# A nanobody against a Bacteroidota single-stranded DNA-binding protein

A tyrosine stands on a β-strand of the target, the single-stranded DNA-binding protein from Bacteroidota, in a site rich in leucines. The site also takes in a glutamate, a helical patch and a charged loop. The structures and outcomes described here all come from computation, and none has been checked by experiment.

Target sequence: MRGMNRVMLVGNLGKDPEVKILGDGISVARIQLATTEVFRDKDGTAKADTQWHTVIFWRGLAELAGKYLRKGSLVYVEGKMRYRKYEDKEGVMRYVAEVMANHLLMLDKRMSESKVDDSVEELLPF

Starting nanobody: QVQLVESGGGLVQPGGSLRLSCAASRSITDRNLVGWYRQAPGKERESVASHFLEIFIRYADSVKGRFTISRDNAKNTVYLQMNSLKPEDTAVYYCTTQELNVVGASWGQGTQVTVSS

A model of the two together, with the target as the first chain:
């Protein structure tokens, strides 16, 4: 038995990535990603619907996100939805939905600025 | 490593049309960002068109309405239809692809487009 859990998002970062290195040396990054859909209502008026998504990157993708993404960056992310709860510092129970990303593509103007990019991760052993 | 080979360039009169093709040595999918860049003599390389997932298609302002990017993933080929060509479109045109999870793109060797009488 298998299901499918896939999320694909194109949008802009609302702020710079938050990056942490955990006690075991593993990098994790969190971004806030805005997706905006523009549509016309039945009167022909343009409307915008913006939704915010928390996206989590681990290990190499976290390092890449922290190094190259910033507020306003336009990206494609793909991953799976994860729902969890936690108690914050004030004792309030919080419920969150997060996209656990395993794919990242930078779509803004900077993607083409280095034909021979020294900062491209070598596709060696990992 | 993806190798890209452009073709279809040449000499054309102003107002004419050309269709550039870019053959990729490996499979490309909807999850590859593909694009066309150009470089005129003495100028910096500039983006002409880019295409991702049919919903992200961008053109340089100087070519909007005249150029159309498309792709045929079954043939591992990217196209640039260039209509109403002008002398200022004269340049070497490069095809690019970018894979997920990496920075930078694979580039072709380029094809010359010359628009003159």
């Amino acid at each position: 038995m298998r299901g499918m859990n896939r999320v694909m998002l194109v949008g802009n970062l609302g702020k710079d990535p938050e990056v942490k290195i955990l006690g075991d040396g593993i990098s994790v990054a969190r971004i806030q990603l805005a997706t905006t859909e523009v549509f016309r209502d039945k009167d022909g008026t343009a409307k915008a619907d913006t939704q915010w998504h928390t996206v989590i990157f681990w290990r190499g993708l976290a390092e890449l996100a922290g190094k190259y993404l910033r507020k306003g960056s336009l990206v494609y992310v793909e991953g799976k939805m994860r729902y969890r709860k936690y108690e914050d510092k004030e004792g309030v129970m919080r419920y969150v939905a997060e996209v656990m990303a395993n794919h990242l593509l930078m779509l803004d103007k900077r993607m083409s600025e280095s034909k021979v990019d020294d900062s491209v991760e070598e596709l060696l052993p990992f | 490593q993806v190798q890209l080979v452009e073709s279809g360039g040449g000499l054309v009169q102003p107002g004419g049309s050309l269709r550039l093709s870019c053959a990729a040595s490996r499979s490309i999918t909807d999850r590859n960002l593909v694009g066309w860049y150009r470089q005129a003599p003495g100028k910096e390389r500039e983006s002409v068109a880019s295409h991702f997932l049919e919903i992200f298609i961008r053109y340089a302002d100087s070519v909007k309405g005249r150029f159309t990017i498309s792709r045929d993933n079954a043939k591992n080929t990217v196209y640039l239809q260039m209509n109403s060509l002008k002398p200022e479109d004269t340049a070497v045109y490069y095809c690019t692809t970018q894979e997920l999870n990496v920075v930078g793109a694979s580039w072709g060797q380029g094809t010359q487009v010359t628009v003159s009488s």

Numbering is sequential along each chain, with no antibody scheme. At the start, binder Leu33, Phe52, Leu53, Phe56, Gln98 and Leu100 cover a surface formed by target Leu74, Tyr76, Leu105 and Leu107. Binder Arg31 pairs with target Glu78, Asn101 hydrogen-bonds to the backbone of target Asn102 and Leu104, and Val103 rests on the target's helical Leu64 and Tyr68.

Every mutation is in the binder, and each round starts from the incumbent, the best design so far.

## The surface around target Leu105

Round 1 changes leucine 33 to phenylalanine, arginine 58 to tyrosine, leucine 100 to glycine and glycine 104 to serine, and comes out far behind in the prediction. The variant has no reliable pose, so only its former contacts can guide an explanation. Leu100 covers target Tyr76, His103 and Leu105, a patch that glycine probably leaves bare.

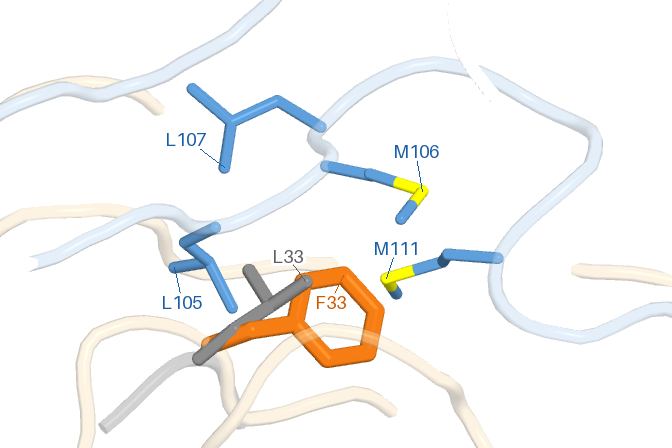
Leucine 33 to phenylalanine, overlaid on the earlier pose, with the old side chain gray, the new one orange and target Leu105, Met106, Leu107 and Met111 blue. Only one of the repeated predictions is pictured each time, with dashes for its possible hydrogen bonds; the description keeps to bonds found in a majority of the models.

Round 2 takes threonine 29 to serine, asparagine 32 to aspartate and glutamine 98 to leucine. Predicted affinity is lower, and the placement is uncertain. Only Gln98 has a steady contact to lose, with target Leu105, though the CDR1 mutations could matter through loop shape.

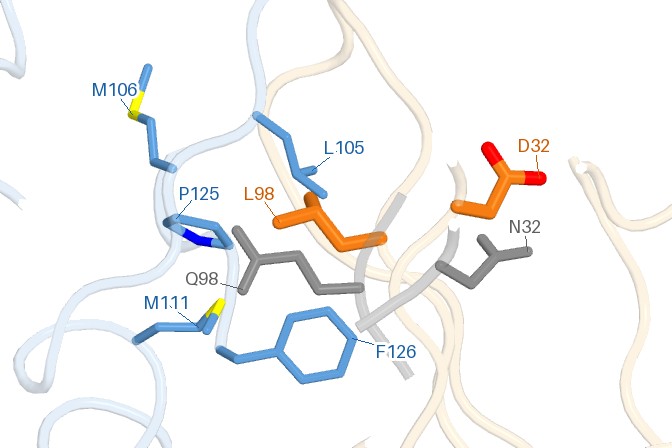
Glutamine 98 to leucine and asparagine 32 to aspartate, with target Leu105, Met106 and Met111.

Round 3 combines arginine 31 to methionine, leucine 33 to arginine and asparagine 101 to lysine. It falls far behind in the prediction, without a credible pose. Methionine cannot keep the salt bridge to target Glu78, arginine brings charge to target Leu105 and Leu107, and lysine lacks asparagine's backbone-binding amide. Any of these could be costly.

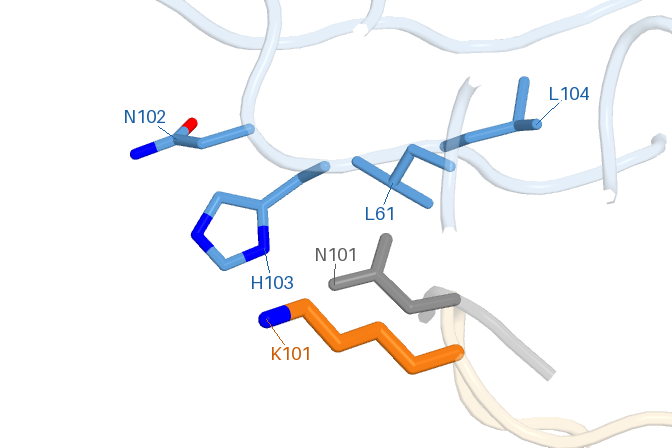
Asparagine 101 to lysine, overlaid on the earlier pose beside target Leu61 and Asn102 to Leu104.

Round 4 changes leucine 33 to phenylalanine, isoleucine 55 to phenylalanine and glutamine 98 to arginine. Predicted affinity is higher, and all three carry forward. In a shifted pose, Phe33 still covers target Leu105 and Leu107, while Phe55 reaches target Val10, where isoleucine has no steady partner. Arg98 trades packing on target Leu105 for contact with Met111 and a hydrogen bond to the Met106 backbone. The new contacts at 55 and 98 are both plausible contributors.

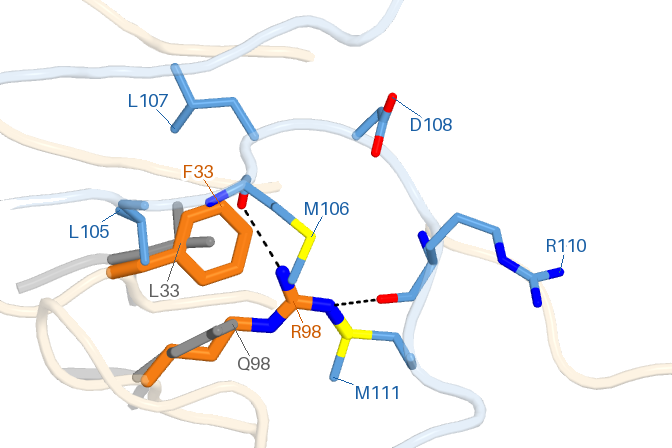
Leucine 33 to phenylalanine and glutamine 98 to arginine, with target Leu105, Met106, Leu107 and Met111.

## Target Glu78, Tyr76 and the helical patch

In round 5, arginine 31 to lysine, asparagine 32 to threonine, leucine 100 to isoleucine and alanine 105 to glutamate together come out ahead in the prediction, making a new incumbent. Lys31 keeps the bridge to target Glu78 without arginine's close approach to target Arg6, which may ease repulsion. Ile100 retains target Tyr76 and His103, Thr32 has no steady contact, and Glu105 only grazes target Lys109. The pose moves, costing Arg98 its packing on target Met111 and Asn101 its packing on target His103.

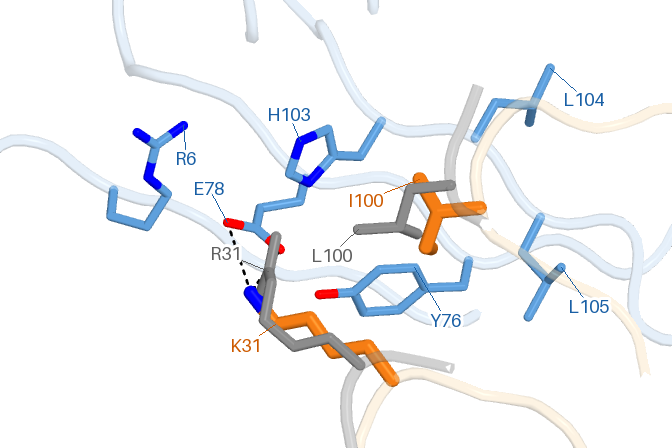
Leucine 100 to isoleucine and arginine 31 to lysine, with target Arg6, Tyr76, Glu78 and His103.

Round 6 tries phenylalanine 56 to tryptophan, valine 103 to methionine and glutamate 105 to arginine. Predicted affinity is essentially unchanged, so the incumbent stays. As the pose shifts, Trp56 adds target Val10, Met103 adds target Leu104 and Met106, and Arg105 forms a salt bridge with target Asp108. The contacts do not explain why these additions bring no gain.

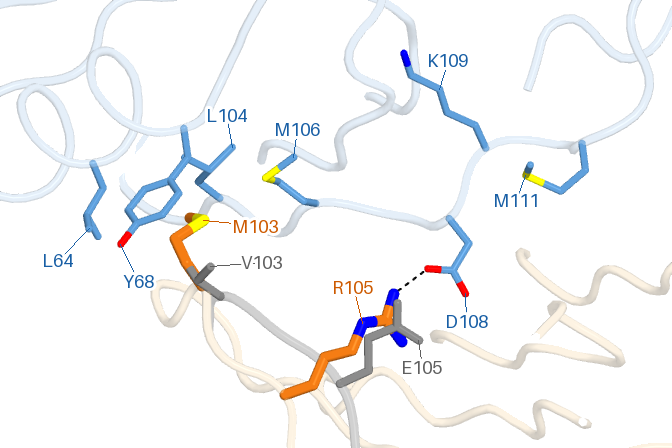
Valine 103 to methionine and glutamate 105 to arginine, with target Leu64, Tyr68, Met106 and Asp108.

## Where the target strand becomes a loop

Round 7 changes phenylalanine 33 to tryptophan, phenylalanine 52 to isoleucine and arginine 98 to aspartate. Predicted affinity is much lower, and no dependable pose emerges. Isoleucine probably cannot span target Tyr76, Leu105 and Leu107 as Phe52 does, and tryptophan may crowd those leucines. Aspartate's side chain cannot donate arginine's hydrogen bond to the target Met106 backbone.

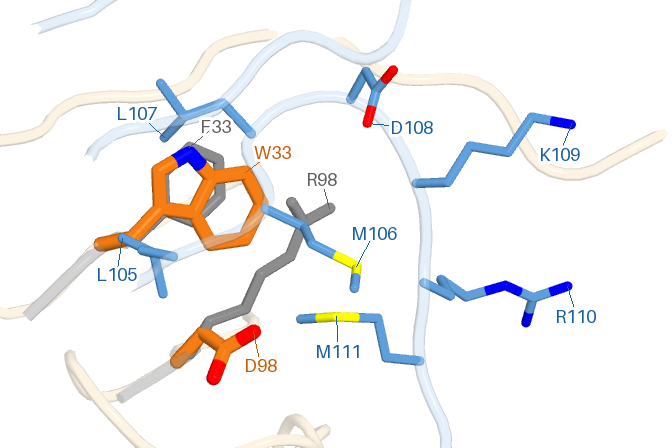
Arginine 98 to aspartate and phenylalanine 33 to tryptophan, overlaid on the earlier pose along target Leu105 to Met111.

Round 8 takes phenylalanine 33 to leucine, arginine 58 to proline and glycine 104 to proline. The variant comes out ahead in the prediction and becomes the incumbent. Leu33 keeps only target Leu107, and binder Leu53 loosens from target Tyr76. In the shifted pose, however, Arg98 also bonds to the target Asp108 backbone, and framework Ser47 meets target Lys109. Neither proline has a steady contact, so any benefit from them may lie in stiffening the loops.

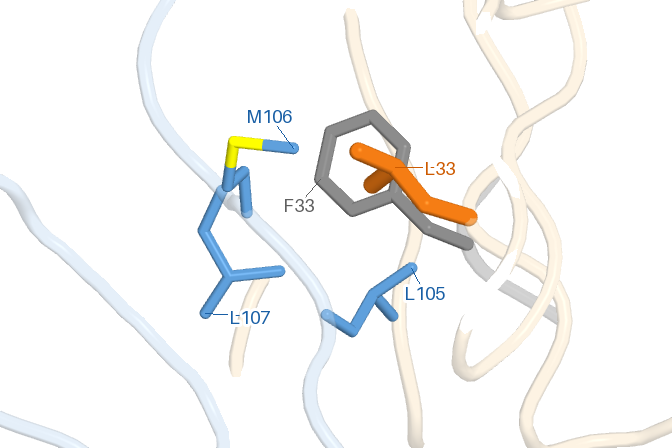
Phenylalanine 33 to leucine, with target Leu105, Met106 and Leu107.

With leucine 33 to phenylalanine, phenylalanine 55 to isoleucine and arginine 98 to tryptophan, round 9 lands far behind in the prediction. Its pose is unresolved. Earlier incumbents accommodate Phe33, so suspicion falls more on losing Arg98's bonds to target Met106 and Asp108, or Phe55's contact with target Val10.

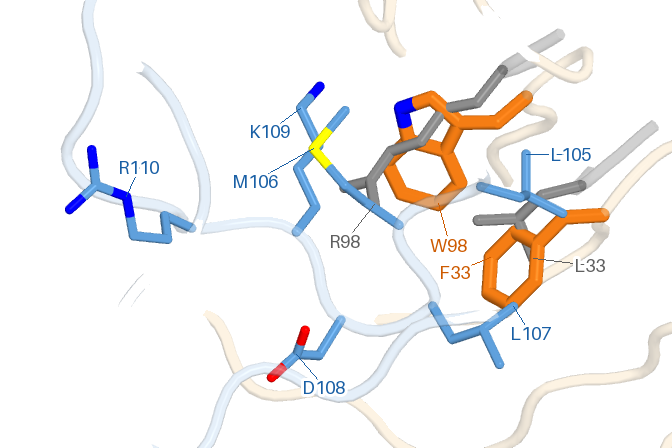
Arginine 98 to tryptophan and leucine 33 to phenylalanine, along target Leu105 to Arg110.

## CDR3 along the target strand

Round 10 changes phenylalanine 55 to isoleucine, glutamate 99 to aspartate and isoleucine 100 to leucine, and predicted affinity is much lower. Leu100 touches the same residues as isoleucine, and position 99 still only brushes target Leu105. The pose shifts, with Ile55 off target Val10 and Arg98 no longer bonded to target Asp108. These losses seem to outweigh Arg98's new packing on target Leu105 and a hydrogen bond from Asn101 to target His103.

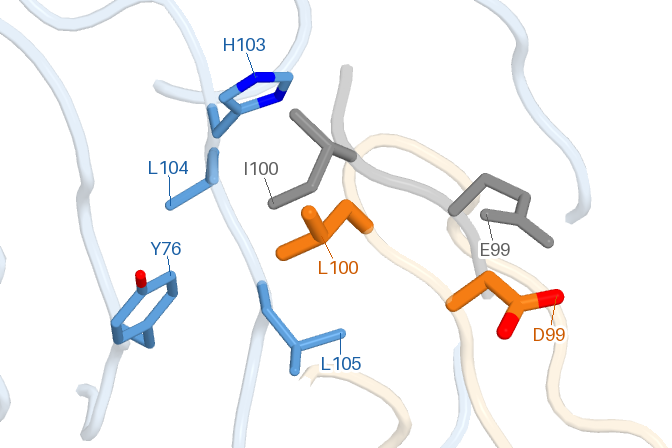
Isoleucine 100 to leucine and glutamate 99 to aspartate, with target Tyr76, His103 and Leu105.

Round 11 brings arginine 98 to asparagine, glutamate 99 to isoleucine and isoleucine 100 to lysine. It comes out far behind in the prediction and cannot be placed reliably. Asparagine is probably too short to reproduce arginine's backbone bonds, while lysine puts a charge against target Tyr76 and Leu105.

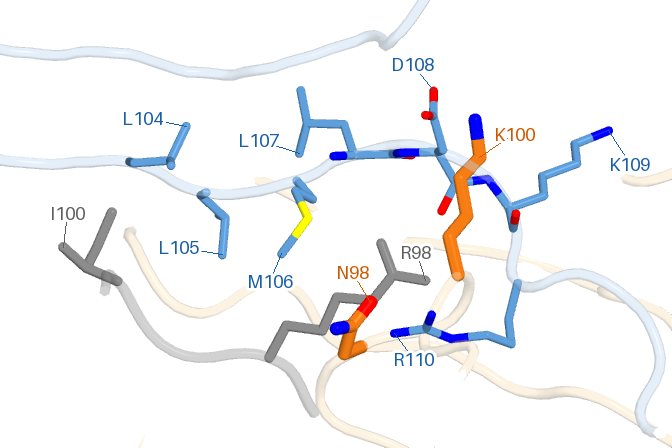
Arginine 98 to asparagine and isoleucine 100 to lysine, overlaid on the earlier pose along target Leu104 to Arg110.

Round 12 combines lysine 31 to arginine, arginine 98 to phenylalanine, asparagine 101 to leucine and glutamate 105 to aspartate. Predicted affinity is far lower, with no trustworthy pose. The conservative swaps could disturb the incumbent's salt bridges, from Lys31 to target Glu78 and from Glu105 to target Arg110. The likelier cost is at 98 and 101, where nonpolar side chains cannot hydrogen-bond to the target backbone.

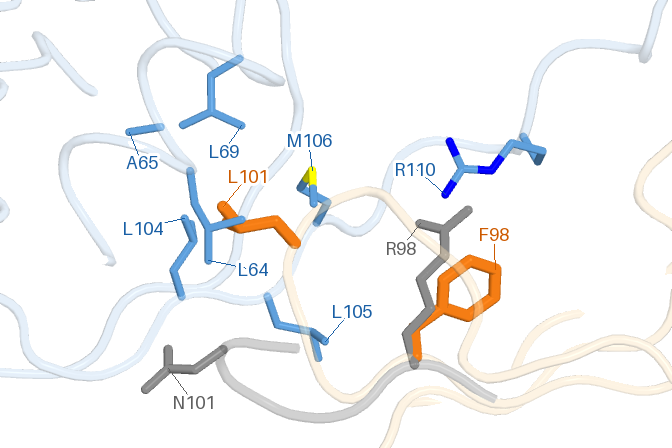
Asparagine 101 to leucine and arginine 98 to phenylalanine, overlaid on the earlier pose near target Leu64, Leu104 and Met106.

In round 13, phenylalanine 55 to tyrosine, isoleucine 100 to phenylalanine and asparagine 101 to alanine leave the design far behind in the prediction. Its placement is unclear. Alanine removes the amide that engages target Asn102 and Leu104, a ring at 100 may fit poorly beside target Tyr76, and tyrosine's hydroxyl may not suit target Val10.

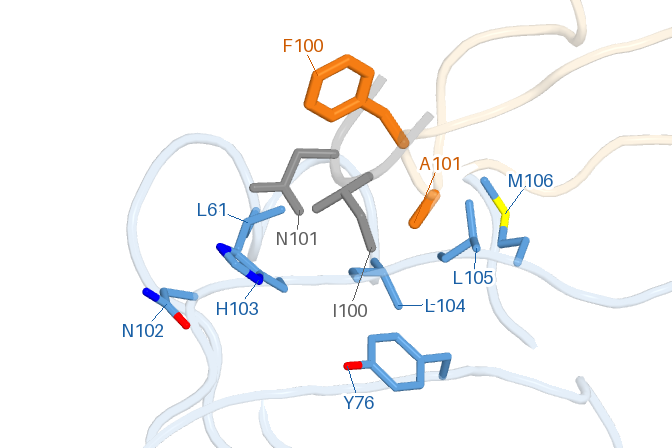
Asparagine 101 to alanine and isoleucine 100 to phenylalanine, overlaid on the earlier pose near target Tyr76, Asn102 and Leu104.

Round 14 changes leucine 33 to tyrosine, phenylalanine 56 to tryptophan and asparagine 101 to tryptophan. Predicted affinity is much lower, and no convincing pose appears. Trp56 is tolerated alongside other mutations in round 6, which points toward a bulky indole displacing Asn101's bonds, or a hydroxyl beside target Leu107.

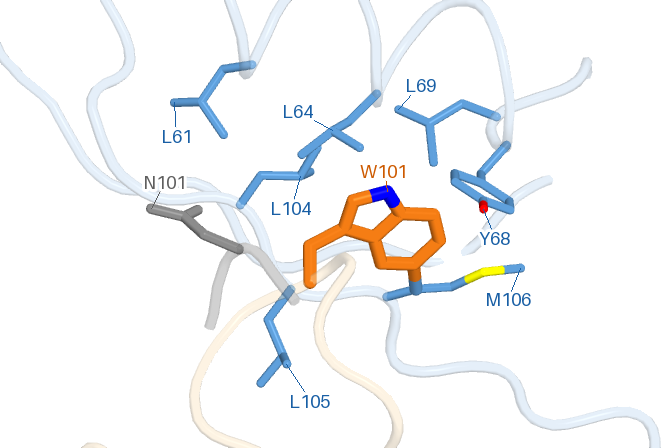
Asparagine 101 to tryptophan, with target Leu61, Leu64, Tyr68 and Leu104.

## The hydrophobic face under CDR2 and CDR3

Round 15 takes phenylalanine 55 to isoleucine, isoleucine 100 to leucine, proline 104 to glycine and glutamate 105 to glycine, and comes out behind in the prediction. Ile55 reaches target Val10 this time and Leu100 keeps isoleucine's partners, but the salt bridge to target Arg110 disappears. In the shifted pose, Phe56 leaves target Leu74 and Leu107, and Arg98 loses target Asp108. New packing by binder Leu33, Tyr37 and Ile57 apparently does not compensate, and adjacent glycines may loosen CDR3.

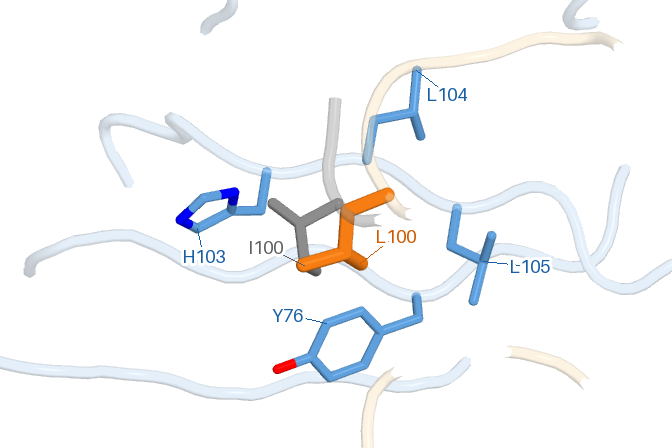
Isoleucine 100 to leucine, with target Tyr76 and His103 to Leu105.

Round 16 tries phenylalanine 56 to tyrosine, isoleucine 100 to phenylalanine, asparagine 101 to glycine and valine 103 to serine. Predicted affinity is far lower, and the pose is undetermined. Glycine drops the amide at 101, serine offers little to target Leu64 and Tyr68, and Tyr56 adds polarity near target Leu74 and Leu107, so several contacts may suffer together.

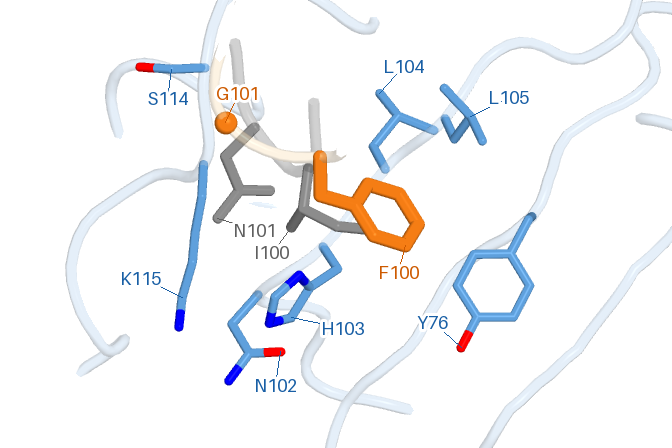
Isoleucine 100 to phenylalanine and asparagine 101 to glycine, with target Tyr76 and Asn102 to Leu105.

Round 17 changes leucine 53 to phenylalanine, phenylalanine 55 to leucine and arginine 98 to phenylalanine. It comes out far behind in the prediction, lacking a reliable pose. Leu53 only skims target Tyr76 and has little contact to lose. Phe98 cannot supply arginine's backbone bonds, and leucine may cover target Val10 less well.

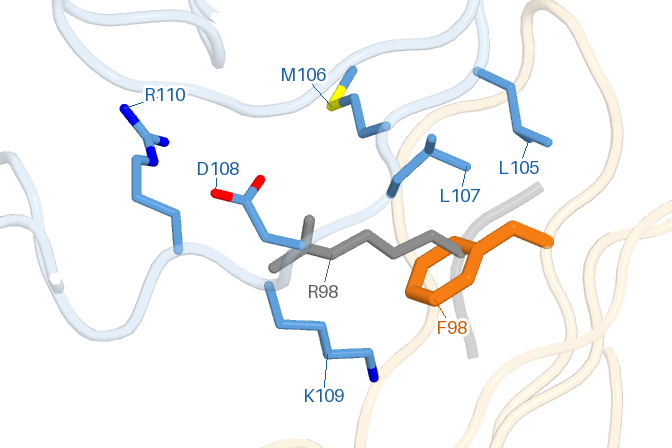
Arginine 98 to phenylalanine, along target Leu105 to Arg110.

## The whole interface

The best design is the incumbent from round 8. Relative to the start it carries Lys31, Thr32, Phe55, Pro58, Arg98, Ile100, Pro104 and Glu105, with position 33 back at leucine. Its predicted affinity is much higher than the starting nanobody's, although confidence in the modelled interface is only moderate.

Final nanobody: QVQLVESGGGLVQPGGSLRLSCAASRSITDKTLVGWYRQAPGKERESVASHFLEFFIPYADSVKGRFTISRDNAKNTVYLQMNSLKPEDTAVYYCTTREINVVPESWGQGTQVTVSS

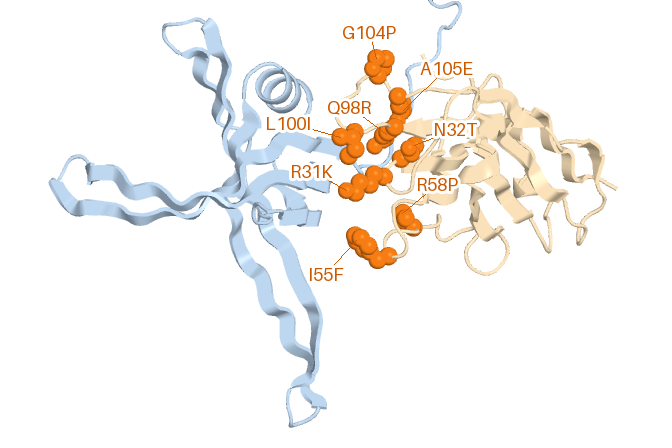
The final complex, with the target pale blue, the binder pale orange and side chains that differ from the start as orange spheres.

The predictions favor a binder that covers the target's hydrophobic surface while hydrogen-bonding to its backbone. In CDR3, that means a small amide at 101 for target Asn102 and Leu104, and arginine, a long donor, at 98 for target Met106 and Asp108. Every variant replacing Asn101 or Arg98 falls far behind, though always with other mutations present.

For packing, the favored binder has Ile100 and Phe52 over target Tyr76 and Leu105, Phe55 on target Val10, Phe56 and Leu33 around target Leu107, and a nonpolar residue at 103 against the helical patch. At the edges, Lys31 complements target Glu78 and Glu105 complements target Arg110, although a variant with arginine at 105 holds level. Prolines at binder positions 58 and 104 may help set the loops.

The predictions disfavor combinations that remove the backbone-binding side chains, put glycine, a charge or an aromatic ring at 100, or give up Phe55. Extra contacts alone do not ensure higher predicted affinity.